A helical minibinder for a bacterial adenine-specific DNA methyltransferase

A surface that mixes oily side chains with charged ones poses a double problem: a partner must cover the nonpolar area closely without depriving the charges of water or a countercharge. The largely helical site considered here, on a bacterial site-specific DNA-methyltransferase (adenine-specific), set that problem for an 85-residue minibinder. Nothing was tested at the bench, and all structures and effects on binding are a model's predictions.

Target sequence: MLCTNLLQRFQGYAPDDINTLIKNIMTNKEQLQLGKTLWDITDNLRGAMNADDFRDYMLSFLFLRYLSYNYEESAKKELGSDFPKLEDNDSRTPLGVWYAANEADVVEFEKQMRRKIHYVIEPHHLWSNITELARTQNGDLLHTLESGFRYIENESFESFTPQAFRFVS

Starting binder: NSPKERQRKTLVGQGEIFASSVTAYARERILELKKEGKLTPEVIKDLIERIDDNEEIAKLFLKYSPEKAEKYAKQFNELRELLKQ

This is the structural model for those sequences.
């Protein structure tokens, strides 16, 4: 896993000061939610890898959270009233529900997302799904995170050369 | 500001977000458990281990800023003090 290099290399797709933007979009409630998720992730993964690799994954988690938030907000704008409204206690990701119900439209939706925000995240890689895997201590957490970062690096950014970006396995 | 210096600042900034977020959550969780009378010795032992693990991670993030590392070590210690009450 790359440490802080990944965040700096994607600077053209993320705001110039990613740390400031991550902090600036957090209310107190959002900070507590992030804290809970990080607390659950550290518990879930601490026996699975060495400390330096774990630190690098944690850097990637915070970046994924920012990208997921931005992706979901942009998807709400793109889909309008078609964006699913789920009850607060629903464990499903709203965009995952839309993808499952609208398979024929996904390709065009993702083309529009790539045009507008320059990346795509499949719903099972969104932060909301990651938080659910961590909450339930699901054994797929590490693999889901690794595949999500591989997807973002290799498949999501449309106009950049993927070979210039590395995702440490 | 060299590329290395920017990477180090990013690492420290992420470390602050990590440490402040996990300690904020842990504080609320400990206070809830105290209010509910659920701080058994087994629960306290588990919480101390998790506090220690998260502080180890925070230290790796914050290794390039001893000042920030000390700031957040204080916050982790406040959690330990809550568990002694």
């Amino acid at each position: 896993m790359l440490c802080t290099n990944l965040l700096q290399r994607f600077q053209g797709y993320a705001p110039d000061d990613i740390n400031t933007l991550i902090k600036n979009i957090m209310t107190n409630k959002e900070q507590l939610q992030l804290g809970k998720t990080l607390w659950d992730i550290t518990d879930n993964l601490r026996g699975a890898m060495n400390a330096d690799d774990f630190r690098d994954y944690m850097l990637s988690f915070l970046f994924l959270r920012y990208l997921s938030y931005n992706y979901e907000e942009s998807a709400k704008k793109e889909l309008g009233s078609d964006f699913p409204k789920l009850e607060d206690n629903d464990s499903r990701t709203p965009l995952g529900v839309w993808y499952a119900a609208n398979e024929a439209d996904v390709v065009e939706f993702e083309k529009q997302m790539r045009r507008k925000i320059h990346y795509v995240i499949e719903p099972h890689h969104l932060w909301s799904n990651i938080t659910e895997l961590a909450r339930t201590q699901n054994g797929d957490l590490l693999h889901t995170l690794e595949s999500g970062f591989r997807y973002i690096e290799n498949e999501s950014f449309e106009s950049f050369t993927p070979q210039a970006f590395r995702f440490v396995s | 500001n060299s590329p290395k210096e920017r990477q180090r600042k990013t690492l420290v900034g992420q470390g602050e977000i990590f440490a402040s977020s996990v300690t904020a959550y842990a504080r609320e969780r400990i206070l809830e458990l105290k209010k509910e009378g659920k701080l058994t010795p087994e629960v306290i032992k588990d919480l101390i281990e998790r506090i220690d693990d998260n502080e180890e991670i925070a230290k790796l993030f914050l290794k390039y800023s001893p000042e920030k590392a000390e700031k957040y070590a204080k916050q982790f210690n406040e959690l330990r003090e809550l568990l002694k009450q």

The binder met the site with two helices. Opposite them lay the target's nonpolar L38, W39, F54, M58, L59 and L62, along with its charged K36, D43, R46 and R55. Each variant was compared with the parent sequence, meaning the best design up to that point. All mutations are in the binder.

(1) K63D reversed a charge in a binder loop, where the lysine had sat near the target's likewise positive R55. Predicted binding was essentially unchanged. The aspartate found no stable partner, and the presumed repulsion had apparently cost little, perhaps because water screened it. The parent sequence was retained.

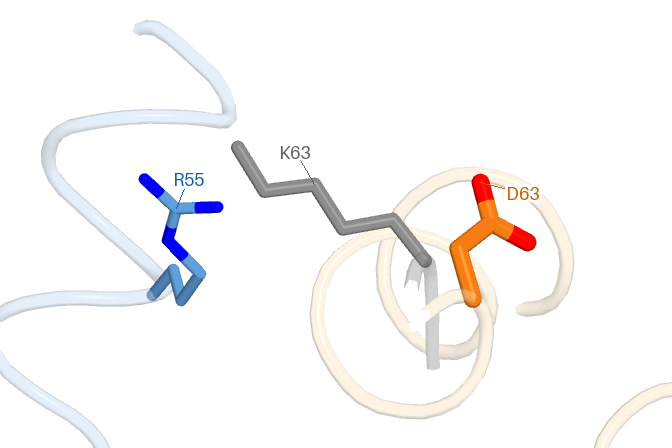
K63D near target R55, with the old side chain in gray, the new one in orange and target residues in blue. Here and below, any dashes link polar atoms that lie close in one sampled model; the text goes by what most predictions agree on, which may be fewer bonds.

(2) K63E replaced the same lysine, close to target R55, with a longer acid. This too was expected neither to help nor to hurt, and it was not kept. The glutamate did form a salt bridge with R55, and the backbone of binder L60 gained a hydrogen bond to that arginine. An exposed ion pair may only repay the cost of drawing its charges away from water.

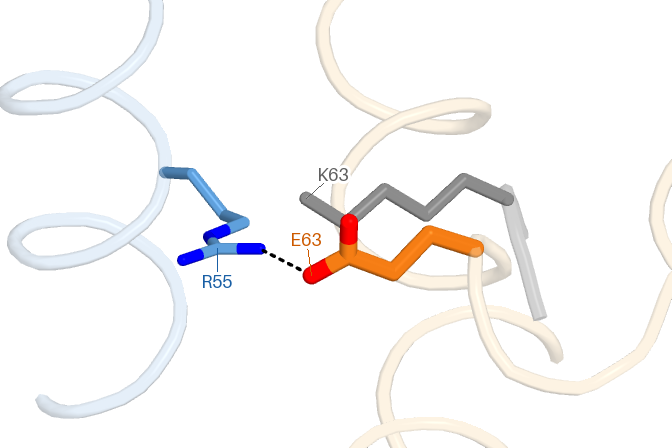
K63E and target R55.

(3) V22A shortened a side chain in the first helix that had rested against target L38. The variant was predicted to bind about as tightly as the parent sequence, which stayed in place. Alanine only grazed target G35 and W39, while binder E16 picked up a salt bridge with target K23. Either the valine contributed little or the new pair offset its loss.

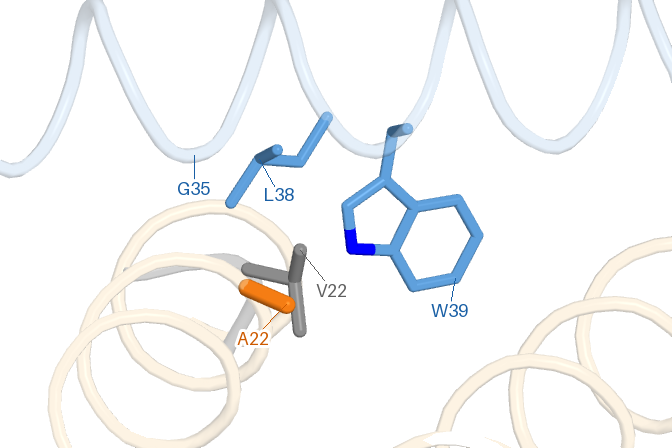
V22A with target G35, L38 and W39.

(4) E28V exchanged an acid for a branched hydrocarbon at a first-helix position in contact with target L32. No appreciable change in affinity was predicted, and the mutation was set aside. Valine lay against the same leucine, suggesting that the glutamate's methylene groups had already supplied the nonpolar contact available there.

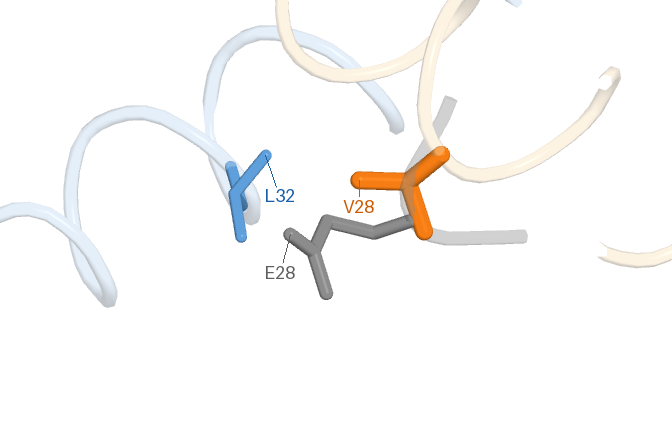
E28V beside target L32.

(5) R6V altered the beginning of the first helix, where the arginine had no persistent contact with the target. Predicted binding stayed level, so the parent sequence stood. The valine merely brushed target Q11, and the position was probably too peripheral for this change to matter.

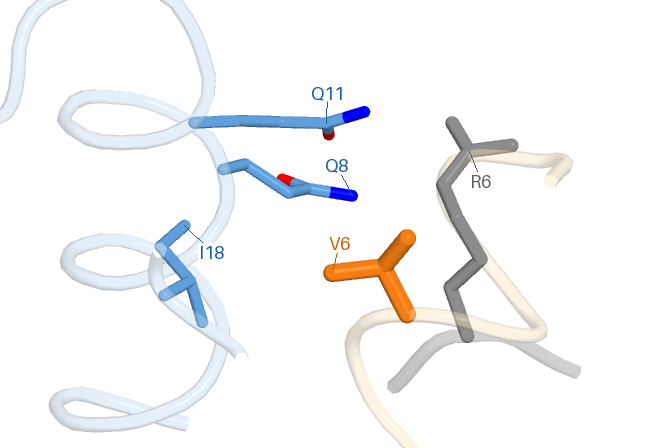
R6V with target Q8, Q11 and I18.

(6) I17M put a longer, more flexible side chain in place of a first-helix isoleucine that touched target I22 and L62. The expected effect was negligible, and isoleucine was retained. Methionine kept both contacts and extended to target M26 and L34. The wider reach may have been balanced by the cost of holding a flexible chain still.

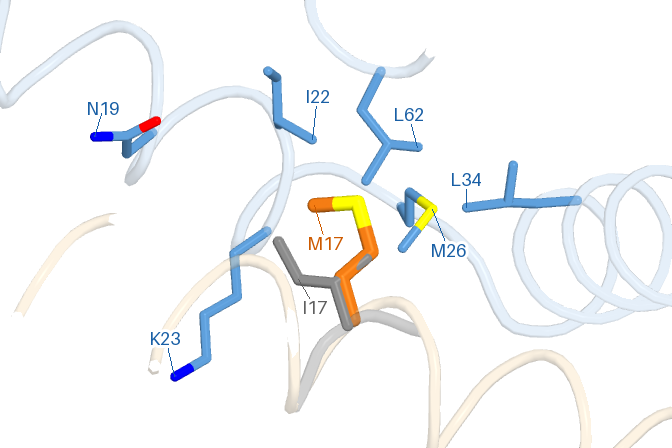
I17M among target N19, I22, K23, M26, L34 and L62.

(7) L60A trimmed a leucine in the second helix that had lain against target A51 and R55. This variant was predicted to bind more tightly and became the parent sequence. Alanine still touched R55, binder I57 now reached A51, and binder L11 met R55, although binder F61 lost contact with target L59. A plausible reading is that the leucine had crowded this region and its removal let neighboring residues settle.

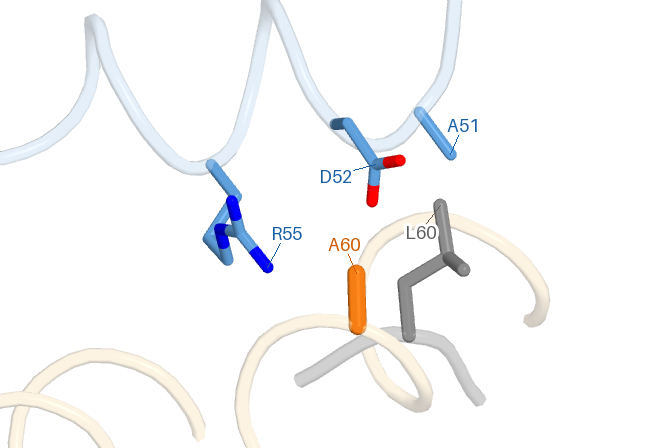
L60A with target A51, D52 and R55.

(8) F61L replaced the adjacent aromatic ring, which contacted target R55 and M58, with an aliphatic side chain. The mutation was expected to help, and it joined L60A in the parent sequence. Leucine kept both partners. Elsewhere, binder Q14 gained a hydrogen bond to the backbone of target L59, while a salt bridge between binder E49 and target R46 disappeared. The smaller residue probably fitted the space more comfortably, allowing the first helix to seat differently as well.

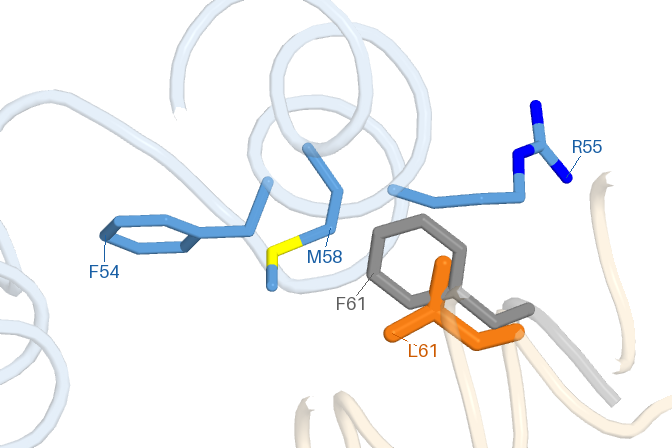
F61L with target F54, R55 and M58.

(9) L11I moved the branch point of a first-helix side chain that now leaned on target R55. Weaker binding was predicted, and leucine stayed. Isoleucine contacted target L59 instead. Despite some gains elsewhere, binder Q14 lost its hydrogen bond to the target backbone, I17 left target L62, and I57 left target A51. Since the two isomers have the same size, branching close to the backbone was the likely disturbance.

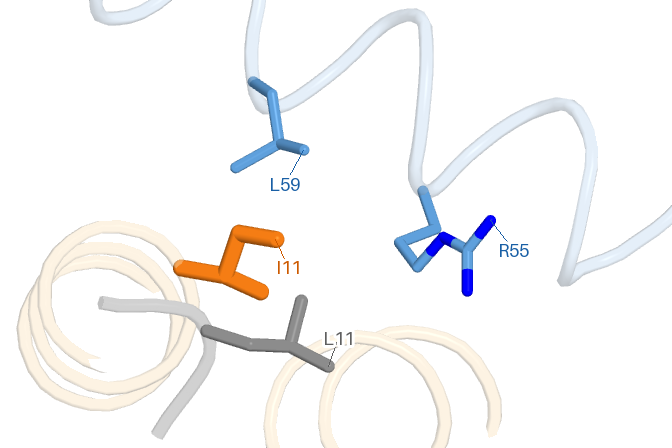
L11I with target R55 and L59.

(10) I51R introduced a charge in the second helix, at an isoleucine that made only glancing contact with target W39. The variant was predicted to bind far more weakly and was discarded. Arginine hardly touched W39 either, so the direct contacts did not explain the size of the effect. Binder I57 and L61 parted from target A51 and M58, respectively, raising the possibility that the isoleucine had supported the binder's own helical packing.

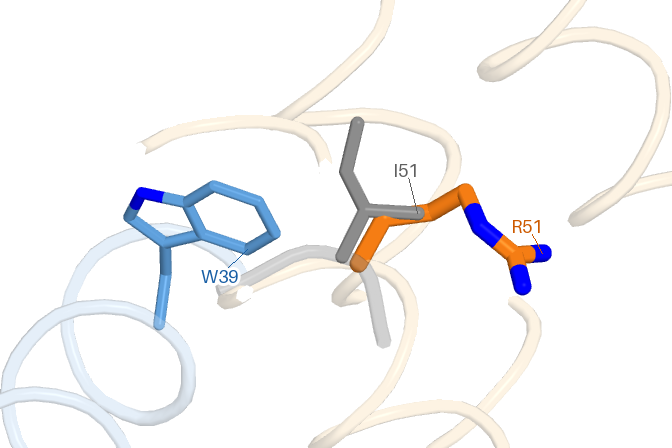
I51R near target W39.

(11) Q14F placed an aromatic ring in the first helix, where glutamine had touched target M58 and L59 and hydrogen-bonded to the backbone of the latter. The change was expected to hurt and was not adopted. Phenylalanine contacted target I22, L59, L62 and F63, but its ring could not supply the hydrogen bond. Binder T10 also lost a backbone hydrogen bond to target N19. The added nonpolar contact apparently failed to compensate for the polar interactions given up.

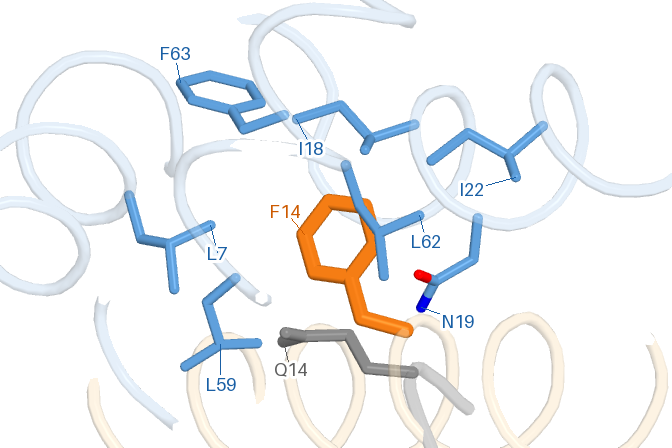
Q14F among target L7, I18, N19, I22, L59, L62 and F63.

(12) L61W installed the largest aromatic side chain at the second-helix position that touched target R55 and M58. Predicted affinity fell steeply, and the parent sequence was left as it was. Tryptophan retained those contacts and added target F54, so no partner was missing. With leucine favored over both phenylalanine and tryptophan, the simplest inference was a space that accommodated bulky, rigid rings poorly.

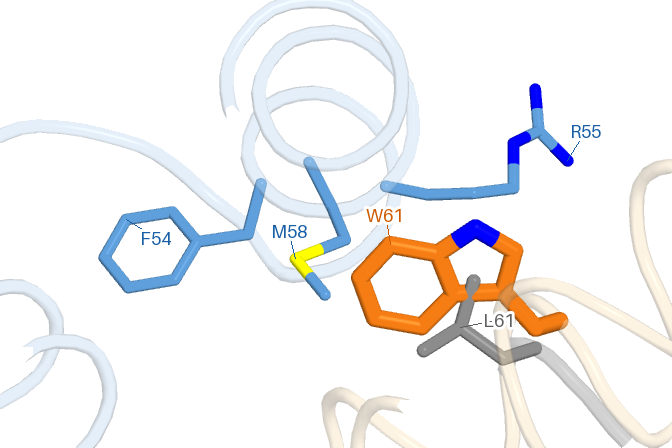
L61W with target F54, R55 and M58.

(13) R50L removed the charge from a second-helix residue that lay against target W39 and D43 and formed a salt bridge with D43. The variant was predicted to bind more weakly, so arginine remained. Leucine touched target W39, T42, D43 and R46, but offered the aspartate no countercharge, and the hydrogen bond from binder Q14 to the target backbone was lost too. Arginine probably suited this spot because it could both cover the tryptophan and pair with the acid.

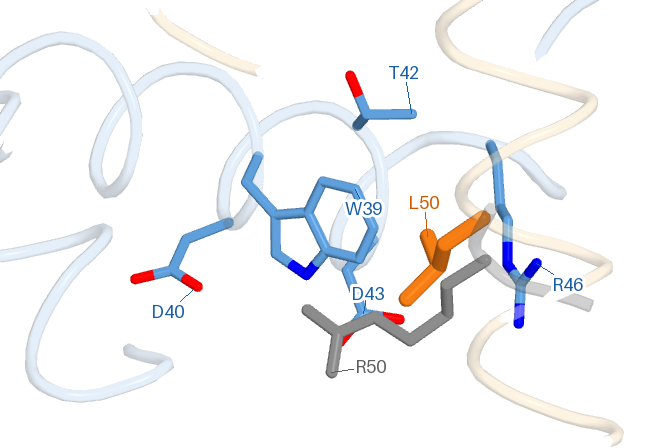
R50L with target W39, D40, T42, D43 and R46.

(14) Y25G deleted a first-helix side chain that had spread over target G35, K36 and W39. Tighter binding was predicted, and the mutation entered the parent sequence alongside L60A and F61L. Glycine only skimmed target L32, G35 and K36, but binder V22 now met W39 and binder S21 hydrogen-bonded to target Q31. Binder R29 came near the like-charged K36, and a salt bridge from binder D53 to target R46 was lost. Although glycine usually destabilizes a helix, removing the ring may have let the two helical surfaces approach more closely.

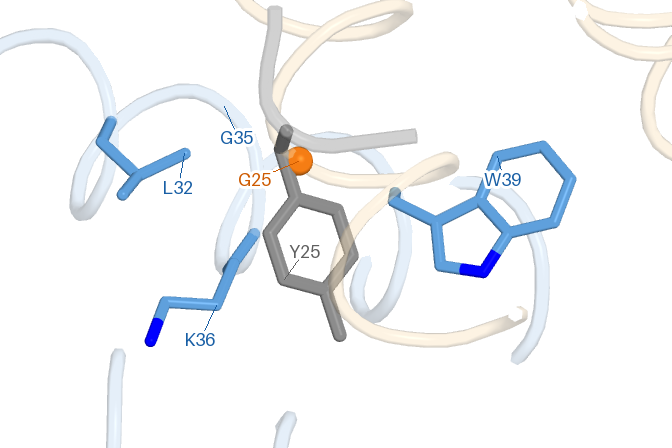
Y25G with target L32, G35, K36 and W39.

(15) Q14F was made again, now in the parent sequence containing G25, where the glutamine still touched target L59 and hydrogen-bonded to its backbone. This time the variant was predicted to bind much more weakly, and it was again dropped. The ring contacted target I18, I22, L59 and L62, and binder K9 reached target P15. Loss of the hydrogen bond was a likely cause in both backgrounds, though the contacts did not show why the penalty was larger here.

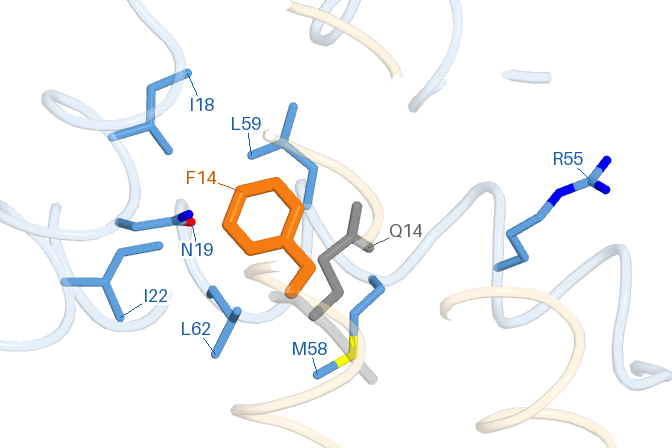
Q14F among target I18, N19, I22, R55, M58, L59 and L62.

(16) A60S added a hydroxyl group to the second-helix alanine resting on target R55. It made no clear difference to predicted binding, and alanine was kept. Serine preserved the contact and hydrogen-bonded to target D52, a bond that may simply have replaced one to water. Together with L60A, this suggested that small size mattered more here than polarity.

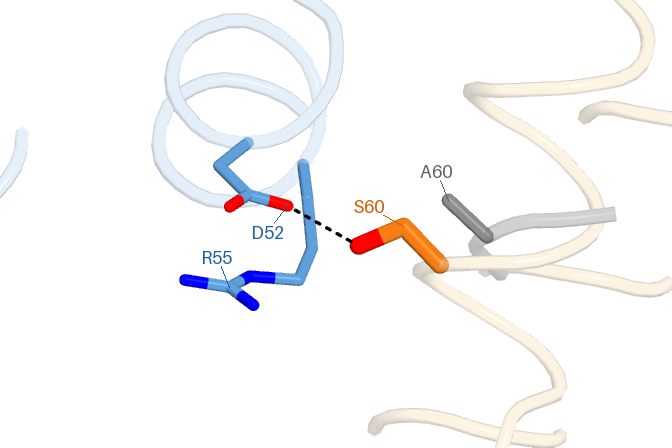
A60S with target D52 and R55.

The best design overall carried Y25G+L60A+F61L. It was predicted to bind far more tightly than the starting binder, and its interface was modelled with confidence.

Final binder: NSPKERQRKTLVGQGEIFASSVTAGARERILELKKEGKLTPEVIKDLIERIDDNEEIAKALLKYSPEKAEKYAKQFNELRELLKQ

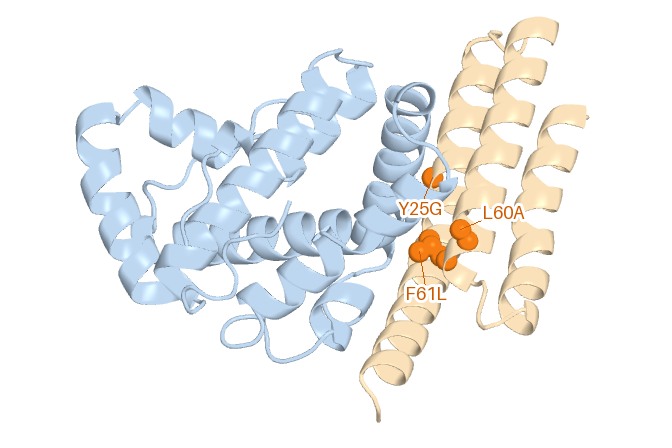
The final complex, with the target in pale blue, the binder in pale orange and the side chains that differ from the start as orange spheres.

For this target, the predictions favored a close fit over added bulk. The binder's nonpolar contact came from I17 against target I22, F18 against L38 and M58, V22 and A26 against W39, and I57 against T42, A51 and F54, although F18, A26 and I57 were never varied. The preferred side chains around these were modest: glycine rather than tyrosine at 25, alanine or serine at 60, and leucine rather than an aromatic ring at 61.

Two polar binder residues also appeared worth preserving: Q14, with its hydrogen bond to the backbone of target L59, and R50, which lay over target W39 and paired with D43. Binder S20 and S21 supplied further hydrogen bonds to target Q31, and N54 one to target T42. The predictions argued against nonpolar replacements for Q14 and R50, against isoleucine for L11, and strongly against arginine for I51. The changes tried at binder positions 6, 17, 22, 28 and 63 were tolerated without expected benefit, even when they added a salt bridge or a wider contact.